A lysine set in a loop just after a serine and a glycine is the most distinctive residue of this site on the target, an AMP-binding enzyme C-terminal domain-containing protein. Nearby arginines add positive charge, while a helix offers small and hydrophobic side chains around a glutamate.

The target sequence, which may be one domain of the protein, is: MGTAELESALVLHENVAEAAVVGFPHEIKGQGIYAFVTLNTGVEPTDELQKELVQLVRKEIGPIASFDEVQWAPGLPKTRSGKIMRRILRKIAENDMESIGDTSTLADPSVVDDLISNRPAN

The starting design is a 65-residue minibinder: MSNAEFYAQGIRVSMQIAKIRANQELDGAIDGAPDEEALYARRVEEYFEGYKAEFLKRLRRRLAQ

Predicted structure:
């Protein structure tokens, strides 16, 4: 089960605008699965919607598909071309904010601050 | 769902999946390159044409029922 398969399943949901799935170090599993999900305008991030997303990925991929963490994201870090900067997402998932580095190539650097603020409490 | 809504959703999903594949493939590879925008757009378009073609096959089967 790859991160691209999980991302592709998530965008099938009518309320999902985009998704990015990265790996992160996990104390028990060694490698966990961390999802960043952007919802369409006007859609509220709820526990019920998160359950719908898990059910969707299990339907599309198989019964063991799931996420260790899900973070609702108002936007994802992108270059001006629209390419997602997955390295930044990995650092946020790792809770390694000092290693994020230079954000000057992003179309909207403020997205990084939003993602850090929205990180689930640990 | 109307046929028009089904078509619009299928095209949207095809584009989103194309972007997913391009982003995964190009992760870390072209950041900051002078022609980054053109390279990324070309790869997205290549993936999109393939996914769109597969979707249109499904649409034709749906319309034939």
């Amino acid at each position: 089960m790859g991160t691209a398969e999980l991302e592709s399943a998530l965008v099938l949901h009518e309320n999902v605008a985009e998704a990015a799935v990265v790996g992160f170090p996990h104390e028990i599993k060694g490698q966990g699965i961390y999802a960043f999900v952007t919802l369409n305008t006007g859609v509220e991030p709820t526990d019920e919607l998160q359950k719908e997303l898990v059910q969707l990925v299990r339907k599309e991929i198989g019964p063991i598909a799931s996420f260790d963490e899900v973070q609702w994201a108002p936007g994802l870090p992108k270059t001006r071309s629209g390419k997602i900067m997955r390295r930044i997402l990995r650092k946020i998932a790792e809770n390694d904010m000092e290693s994020i580095g230079d954000t000057s190539t992003l179309a909207d650097p403020s997205v990084v601050d939003d993602l850090i603020s929205n990180r689930p409490a640990n | 769902m109307s046929n028009a809504e089904f078509y619009a959703q299928g095209i949207r999903v095809s584009m989103q999946i194309a972007k997913i594949r391009a982003n995964q493939e190009l992760d870390g590879a072209i950041d900051g390159a002078p022609d980054e925008e053109a390279l990324y757009a070309r790869r997205v378009e290549e993936y999109f044409e393939g996914y769109k073609a597969e979707f249109l096959k499904r649409l034709r089967r749906r319309l034939a029922q």

Every structure and effect on binding described here is computed rather than measured. Each step makes one substitution in the binder and is compared with the best design so far.

N23Q is predicted to be very harmful. Asn23, in the binder's first helix, rests against target Lys83 and Ile84 and hydrogen-bonds to the Ile84 backbone. Glutamine keeps the amide but adds a methylene, and the variant cannot be placed reliably on the target. A backbone partner has little freedom to move, so this bond may depend on an amide of just the right reach.

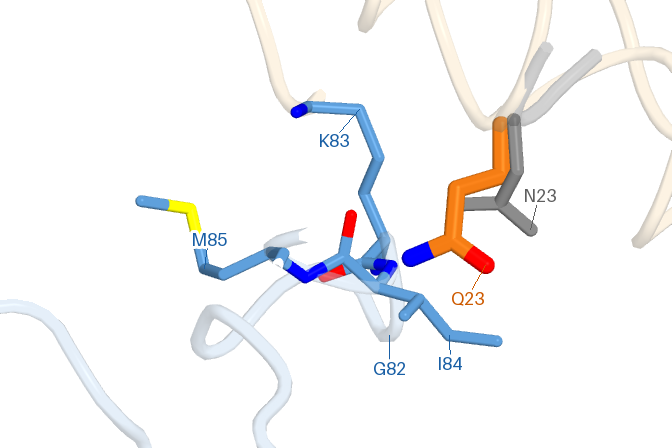
N23Q is laid onto the earlier design's pose, with the old side chain in gray, the new one in orange, and target Gly82, Lys83, Ile84 and Met85 in blue. Each close-up shows one of several predicted models, with close polar atoms joined by dashes; the text counts only contacts that most of the models share.

D27H is expected to reduce affinity. Asp27, in the loop after the binder's first helix, lies against target Arg86 and forms salt bridges with Arg86 and Arg90. With histidine, the binding mode becomes uncertain. A mostly neutral ring is probably a poor replacement for a carboxylate facing two positive charges.

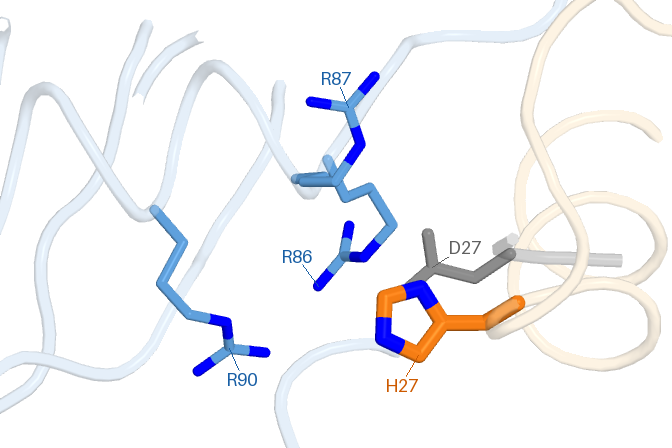
D27H is shown with target Arg86, Arg87 and Arg90.

The Y40N variant is predicted to bind much worse. Tyr40, in the binder's second helix, covers target Ser81, Gly82 and Lys83. Glycine leaves the backbone exposed, giving a flat ring somewhere to lie, and asparagine is probably too small to do the same job. No dependable model of the complex emerges for this variant.

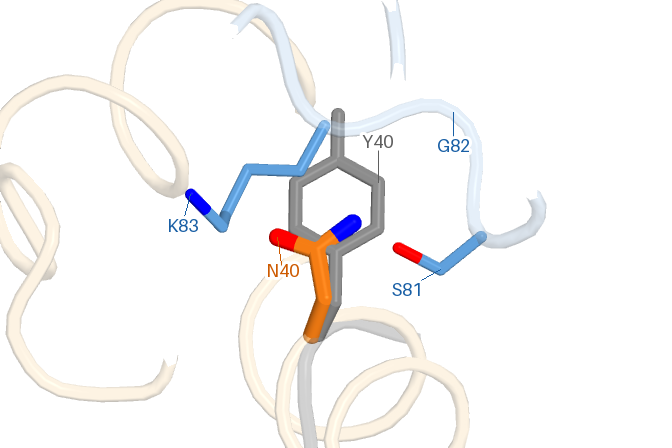
Y40N is overlaid on the earlier design's pose beside target Ser81, Gly82 and Lys83.

Q24F is expected to hurt. From the binder's first helix, Gln24 hydrogen-bonds to target Thr3 and Glu7 and touches Ala4. A phenylalanine side chain can make neither bond, which may account for the loss, although the variant's placement is too uncertain to show what the ring does instead.

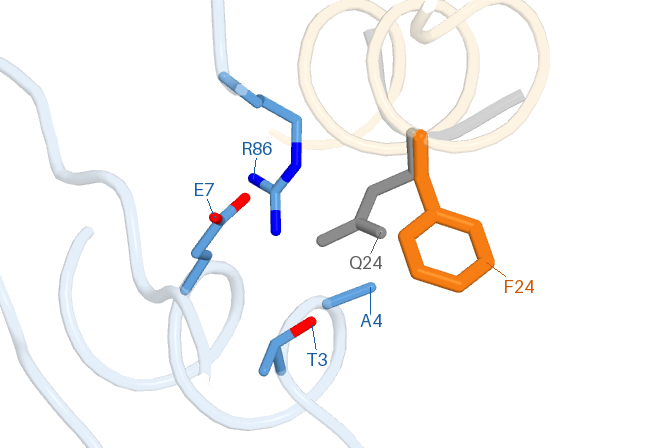
Q24F appears with target Thr3, Ala4, Glu7 and Arg86.

R12N is predicted to be harmful. Arg12, in the binder's first helix, only grazes target Val11, His13, Glu14 and Val16, yet the asparagine variant has no well-defined position on the target. Such light contacts do not explain the result. Asparagine's low preference for helices may contribute.

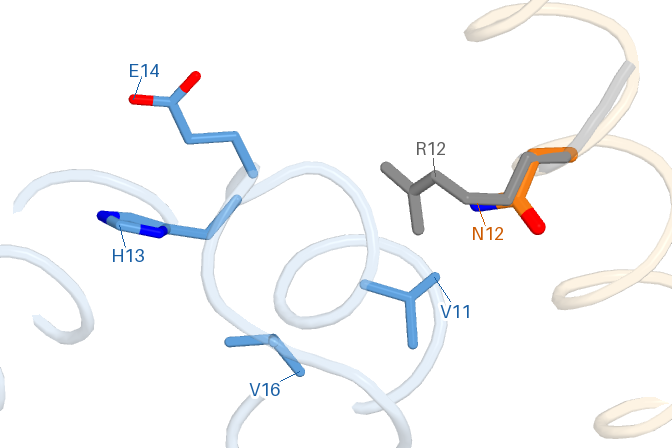
R12N is drawn near target Val11, His13, Glu14 and Val16.

With R12V, the design is predicted to bind worse. The glancing contacts of binder Arg12 again give way to an uncertain complex. Valine is hydrophobic and asparagine polar, but both favor helices less than arginine does, so a less stable first helix could account for both outcomes. The starting design remains the best design so far.

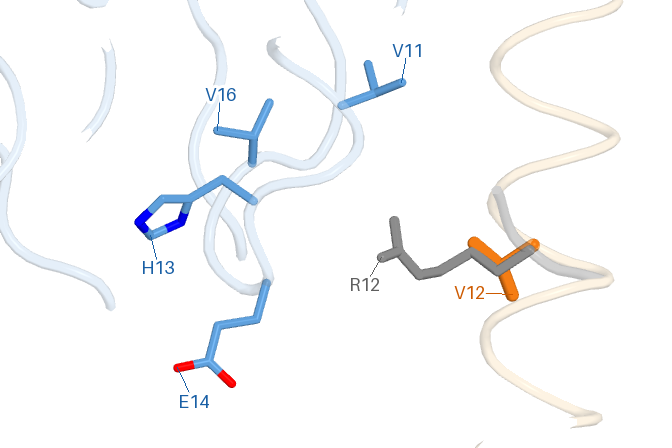
R12V is drawn near target Val11, His13, Glu14 and Val16.

Q24H is expected to enhance affinity greatly. Binder His24 gives up glutamine's hydrogen bond to target Thr3, keeps the one to Glu7 and adds one to Arg86, while fitting against all three residues and Ala4. Neighboring binder Asn23 shifts its packing from target Lys83 and Ile84 to Arg86. A compact ring that can both donate and accept hydrogen bonds seems well suited to bridging a glutamate and an arginine. Q24H is carried forward.

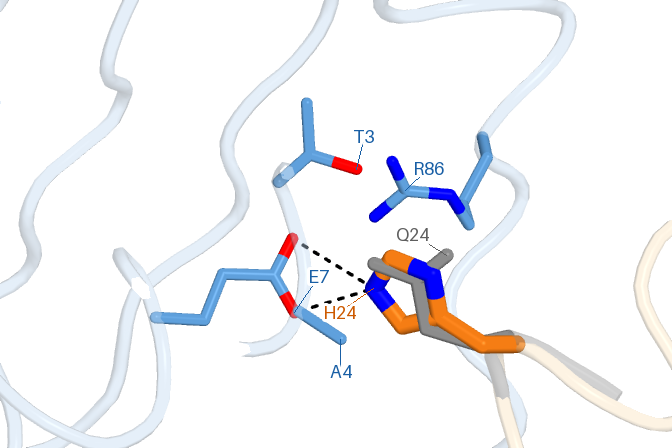
Q24H is shown among target Thr3, Ala4, Glu7 and Arg86.

Y40S is expected to hurt badly. In the best design so far, binder Tyr40 lies over target Gly82 and Lys83, and with serine there is no trustworthy bound arrangement. Serine retains a hydroxyl but has little surface, which suggests that a small polar group cannot stand in for the ring.

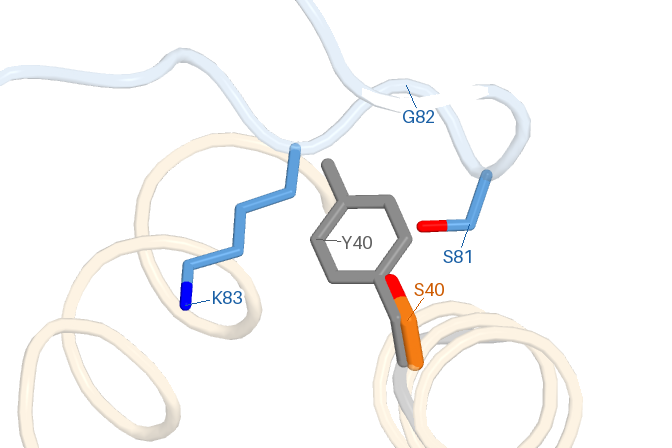
Y40S appears beside target Ser81, Gly82 and Lys83.

The H24Y variant is predicted to bind worse. Binder Tyr24 keeps histidine's partners and adds hydrogen bonds to target Thr3 and the backbones of Ala4 and Val21. Elsewhere, the backbone of binder Leu26 bonds to target Lys83, and binder Glu37 bonds to the backbone of target Ser81. However, binder Gln16 loses its bond to the backbone of target Ala17, binder Ile20 leaves target Ala4, and binder Asp27 loses its salt bridge with target Arg86. The larger ring may win its contacts at its neighbors' expense.

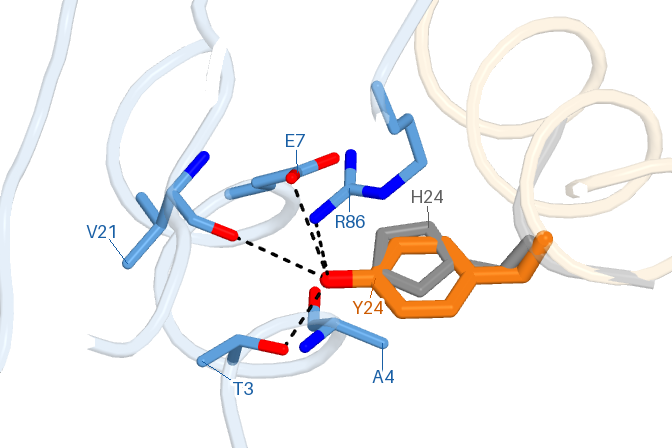
H24Y is shown with target Thr3, Ala4, Glu7, Val21 and Arg86.

Q16I is predicted to be very harmful. Gln16, in the binder's first helix, sits against target Val11 and hydrogen-bonds to the backbone of Ala17. Isoleucine preserves the Val11 contact but cannot make the bond, and binder Arg12 also loses a bond to the backbone of target Val11. Hydrophobic contact alone appears insufficient here, and a branched side chain may fit less well than a slender, polar one.

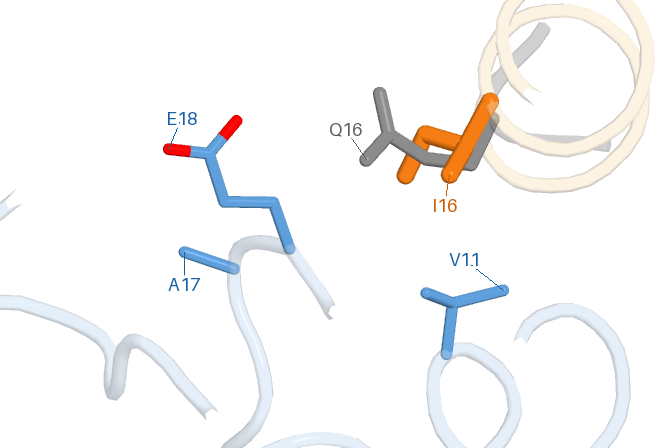
Q16I is drawn with target Val11, Ala17 and Glu18.

I17L is expected to help. At this position in the binder's first helix, both isomers touch target Ser8. The gains lie elsewhere, in hydrogen bonds from the backbone of binder Leu26 to target Lys83 and from binder Glu37 to the backbone of target Ser81. Both also appear with H24Y, so they do not guarantee improvement. Leucine favors helices more than isoleucine and may let this one settle better. I17L joins Q24H in the best design so far.

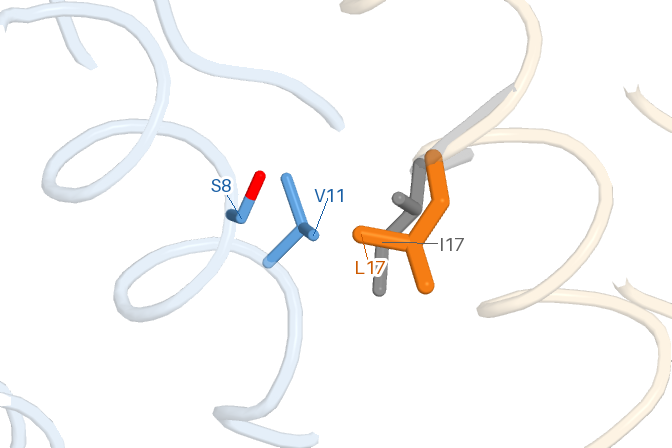
I17L appears next to target Ser8 and Val11.

H24Y, now made with Leu17 in place, is expected to reduce affinity. Tyrosine again keeps histidine's contacts and adds hydrogen bonds to target Thr3 and the Ala4 backbone. Binder Asn23 gains a bond to target Arg86, and binder Leu26 comes against target Lys83. The loss common to both tyrosine variants is the contact between binder Ile20 and target Ala4, consistent with a bulky ring disturbing the packing one helical turn away. His24 stays.

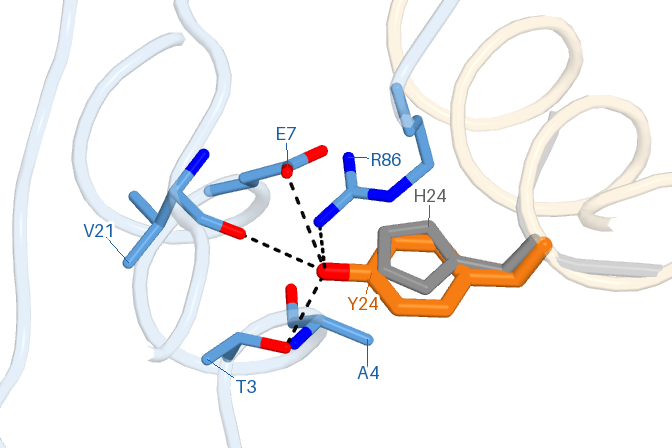
H24Y is drawn among target Thr3, Ala4, Glu7, Val21 and Arg86.

E36T is predicted to be helpful. Glu36, in the binder's second helix, at this stage touches target Lys83 and forms a salt bridge with it. Threonine keeps the contact without the charge. Binder Leu26 now also meets Lys83, and binder Asn23 moves its packing from target Arg86 to Ile84. A shorter side chain may allow a closer fit around the target loop that outweighs the lost salt bridge. E36T is carried forward.

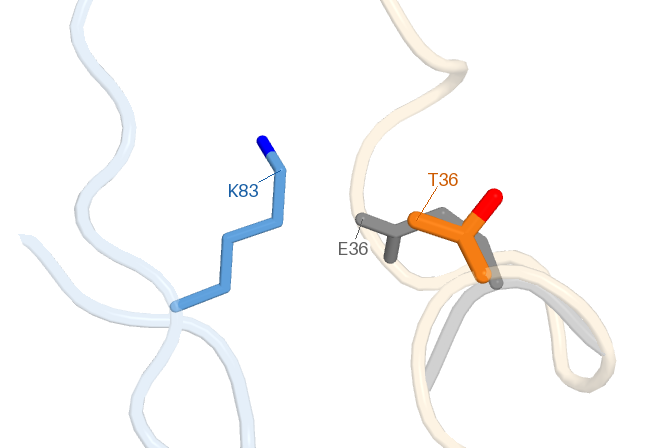
E36T is shown beside target Lys83.

The N23L variant is predicted to bind far worse. Binder Asn23 contacts target Lys83 and Ile84 and bonds to the Ile84 backbone, whereas the leucine variant cannot be positioned with confidence. Leucine has a similar shape but no polar atoms in its side chain. Together with N23Q, this suggests that the position needs both the amide and its short reach.

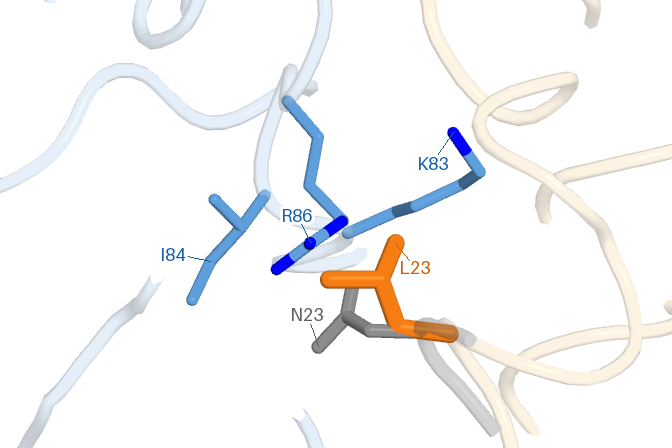
N23L is overlaid on the earlier design's pose near target Lys83, Ile84 and Arg86.

D27H, repeated on the best design so far, is predicted to be harmful. The salt bridges from binder Asp27 to target Arg86 and Arg90 disappear, and histidine finds no lasting partner. Binder Asn23 shifts from target Ile84 to Arg86, binder Leu26 leaves target Lys83, and binder Asp31 picks up target Thr79. The same outcome in two backgrounds supports a need for negative charge at this position.

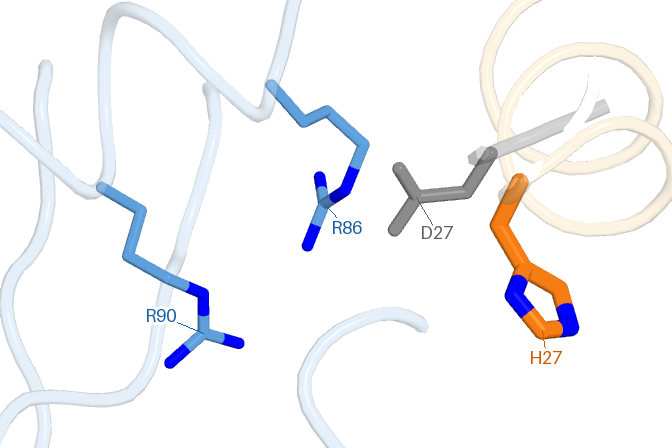
D27H appears with target Arg86 and Arg90.

Q16Y is expected to reduce affinity sharply. In this background, binder Gln16 simply rests on target Val11, as does tyrosine, and the only other change is a shift of binder Asn23 from target Ile84 to Arg86. These contacts do not explain so large a loss. As with isoleucine, a bulkier and less flexible side chain may suit this surface poorly.

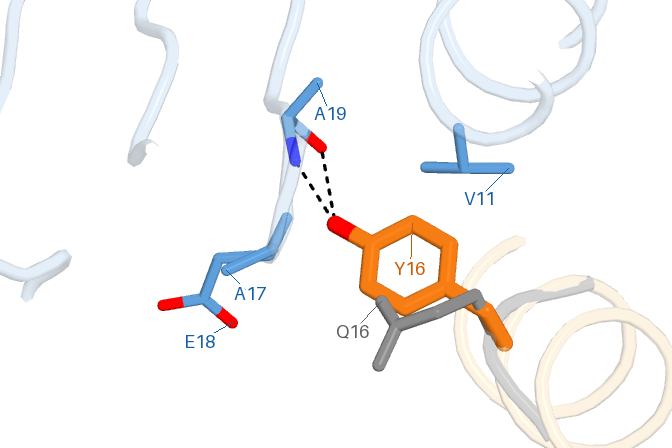
Q16Y is shown with target Val11, Ala17, Glu18 and Ala19.

Q9Y is predicted to be harmless, with no clear benefit. Gln9, in the binder's first helix, hydrogen-bonds to the backbone of target Leu12. Tyrosine makes a corresponding bond and also leans on that leucine, but extra contact at this end of the interface appears to add little. Gln9 is retained.

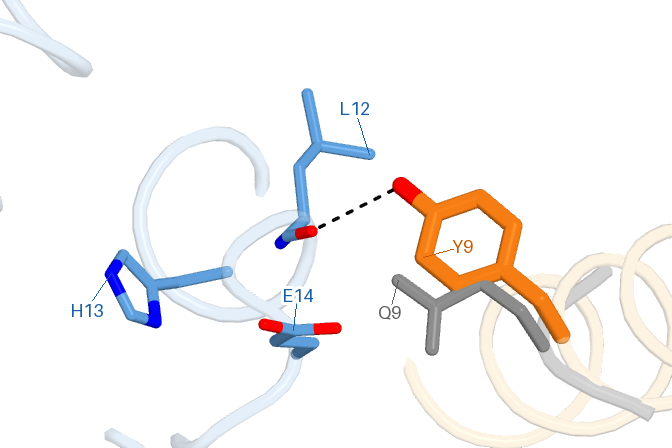
Q9Y is drawn beside target Leu12, His13 and Glu14.

H24N is expected to hurt severely. Binder His24 fits against target Thr3, Ala4 and Glu7 and hydrogen-bonds to Glu7 and Arg86. Asparagine keeps only the Ala4 contact and the Glu7 bond. It is probably too short to link the two target helices as histidine does.

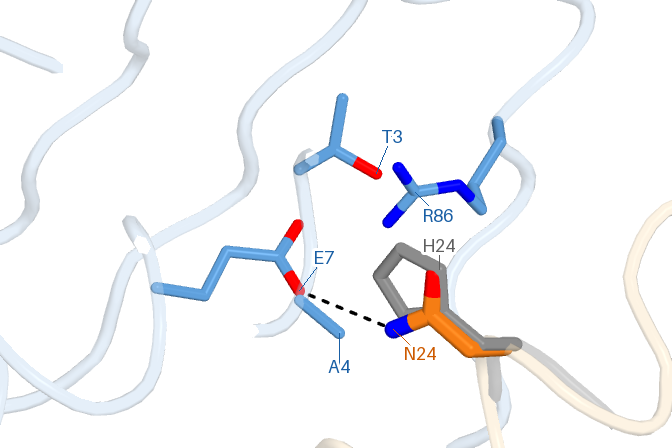
H24N appears among target Thr3, Ala4, Glu7 and Arg86.

With Y40R, the design is predicted to bind much worse. Binder Tyr40 spans target Ser81, Gly82 and Lys83 and here also bonds to the Gly82 backbone. The arginine variant yields no reliable complex. Positive charge near the target lysine may be unfavorable, but what arginine shares with asparagine and serine is the lack of an aromatic ring, the likelier common cause.

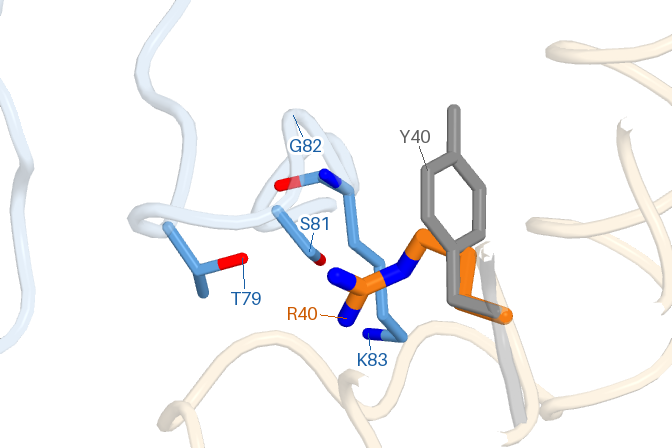
Y40R is laid onto the earlier design's pose beside target Thr79, Ser81, Gly82 and Lys83.

The best design overall is I17L/Q24H/E36T, which has a confidently modelled interface and is predicted to bind far better than the start. Its sequence is: MSNAEFYAQGIRVSMQLAKIRANHELDGAIDGAPDTEALYARRVEEYFEGYKAEFLKRLRRRLAQ

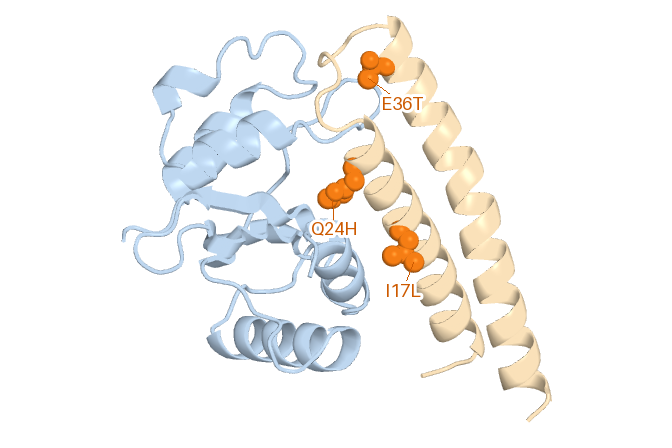
The whole final complex is shown with the target in pale blue, the binder in pale orange and the side chains of I17L/Q24H/E36T as orange spheres.

The predictions favor a binder that joins the target's first helix to its Lys83 loop and the arginines beyond, using side chains of closely matched size. On the binder, position 24 does best with histidine, bridging target Glu7 and Arg86. Position 23 favors asparagine for the backbone of target Ile84, position 27 a carboxylate for target Arg86 and Arg90, and position 40 a tyrosine ring over target Gly82. Glutamine is preferred at binder position 16, beside target Val11, with arginine at 12, leucine at 17 and threonine at 36 in support, while position 9 accepts glutamine or tyrosine. Binder Val13 and Ile20 supply hydrophobic contact with the target helix, and binder Asp31 and Glu37 make polar contacts around the target loop, though these four are untested.

The predictions disfavor lengthening binder Asn23 or removing its amide, giving up the charge at 27, losing the ring at 40, and placing branched or bulky residues at 16 or poor helix formers at 12. At position 24, they disfavor side chains that are nonpolar, too short or too large, even when a larger one makes more hydrogen bonds.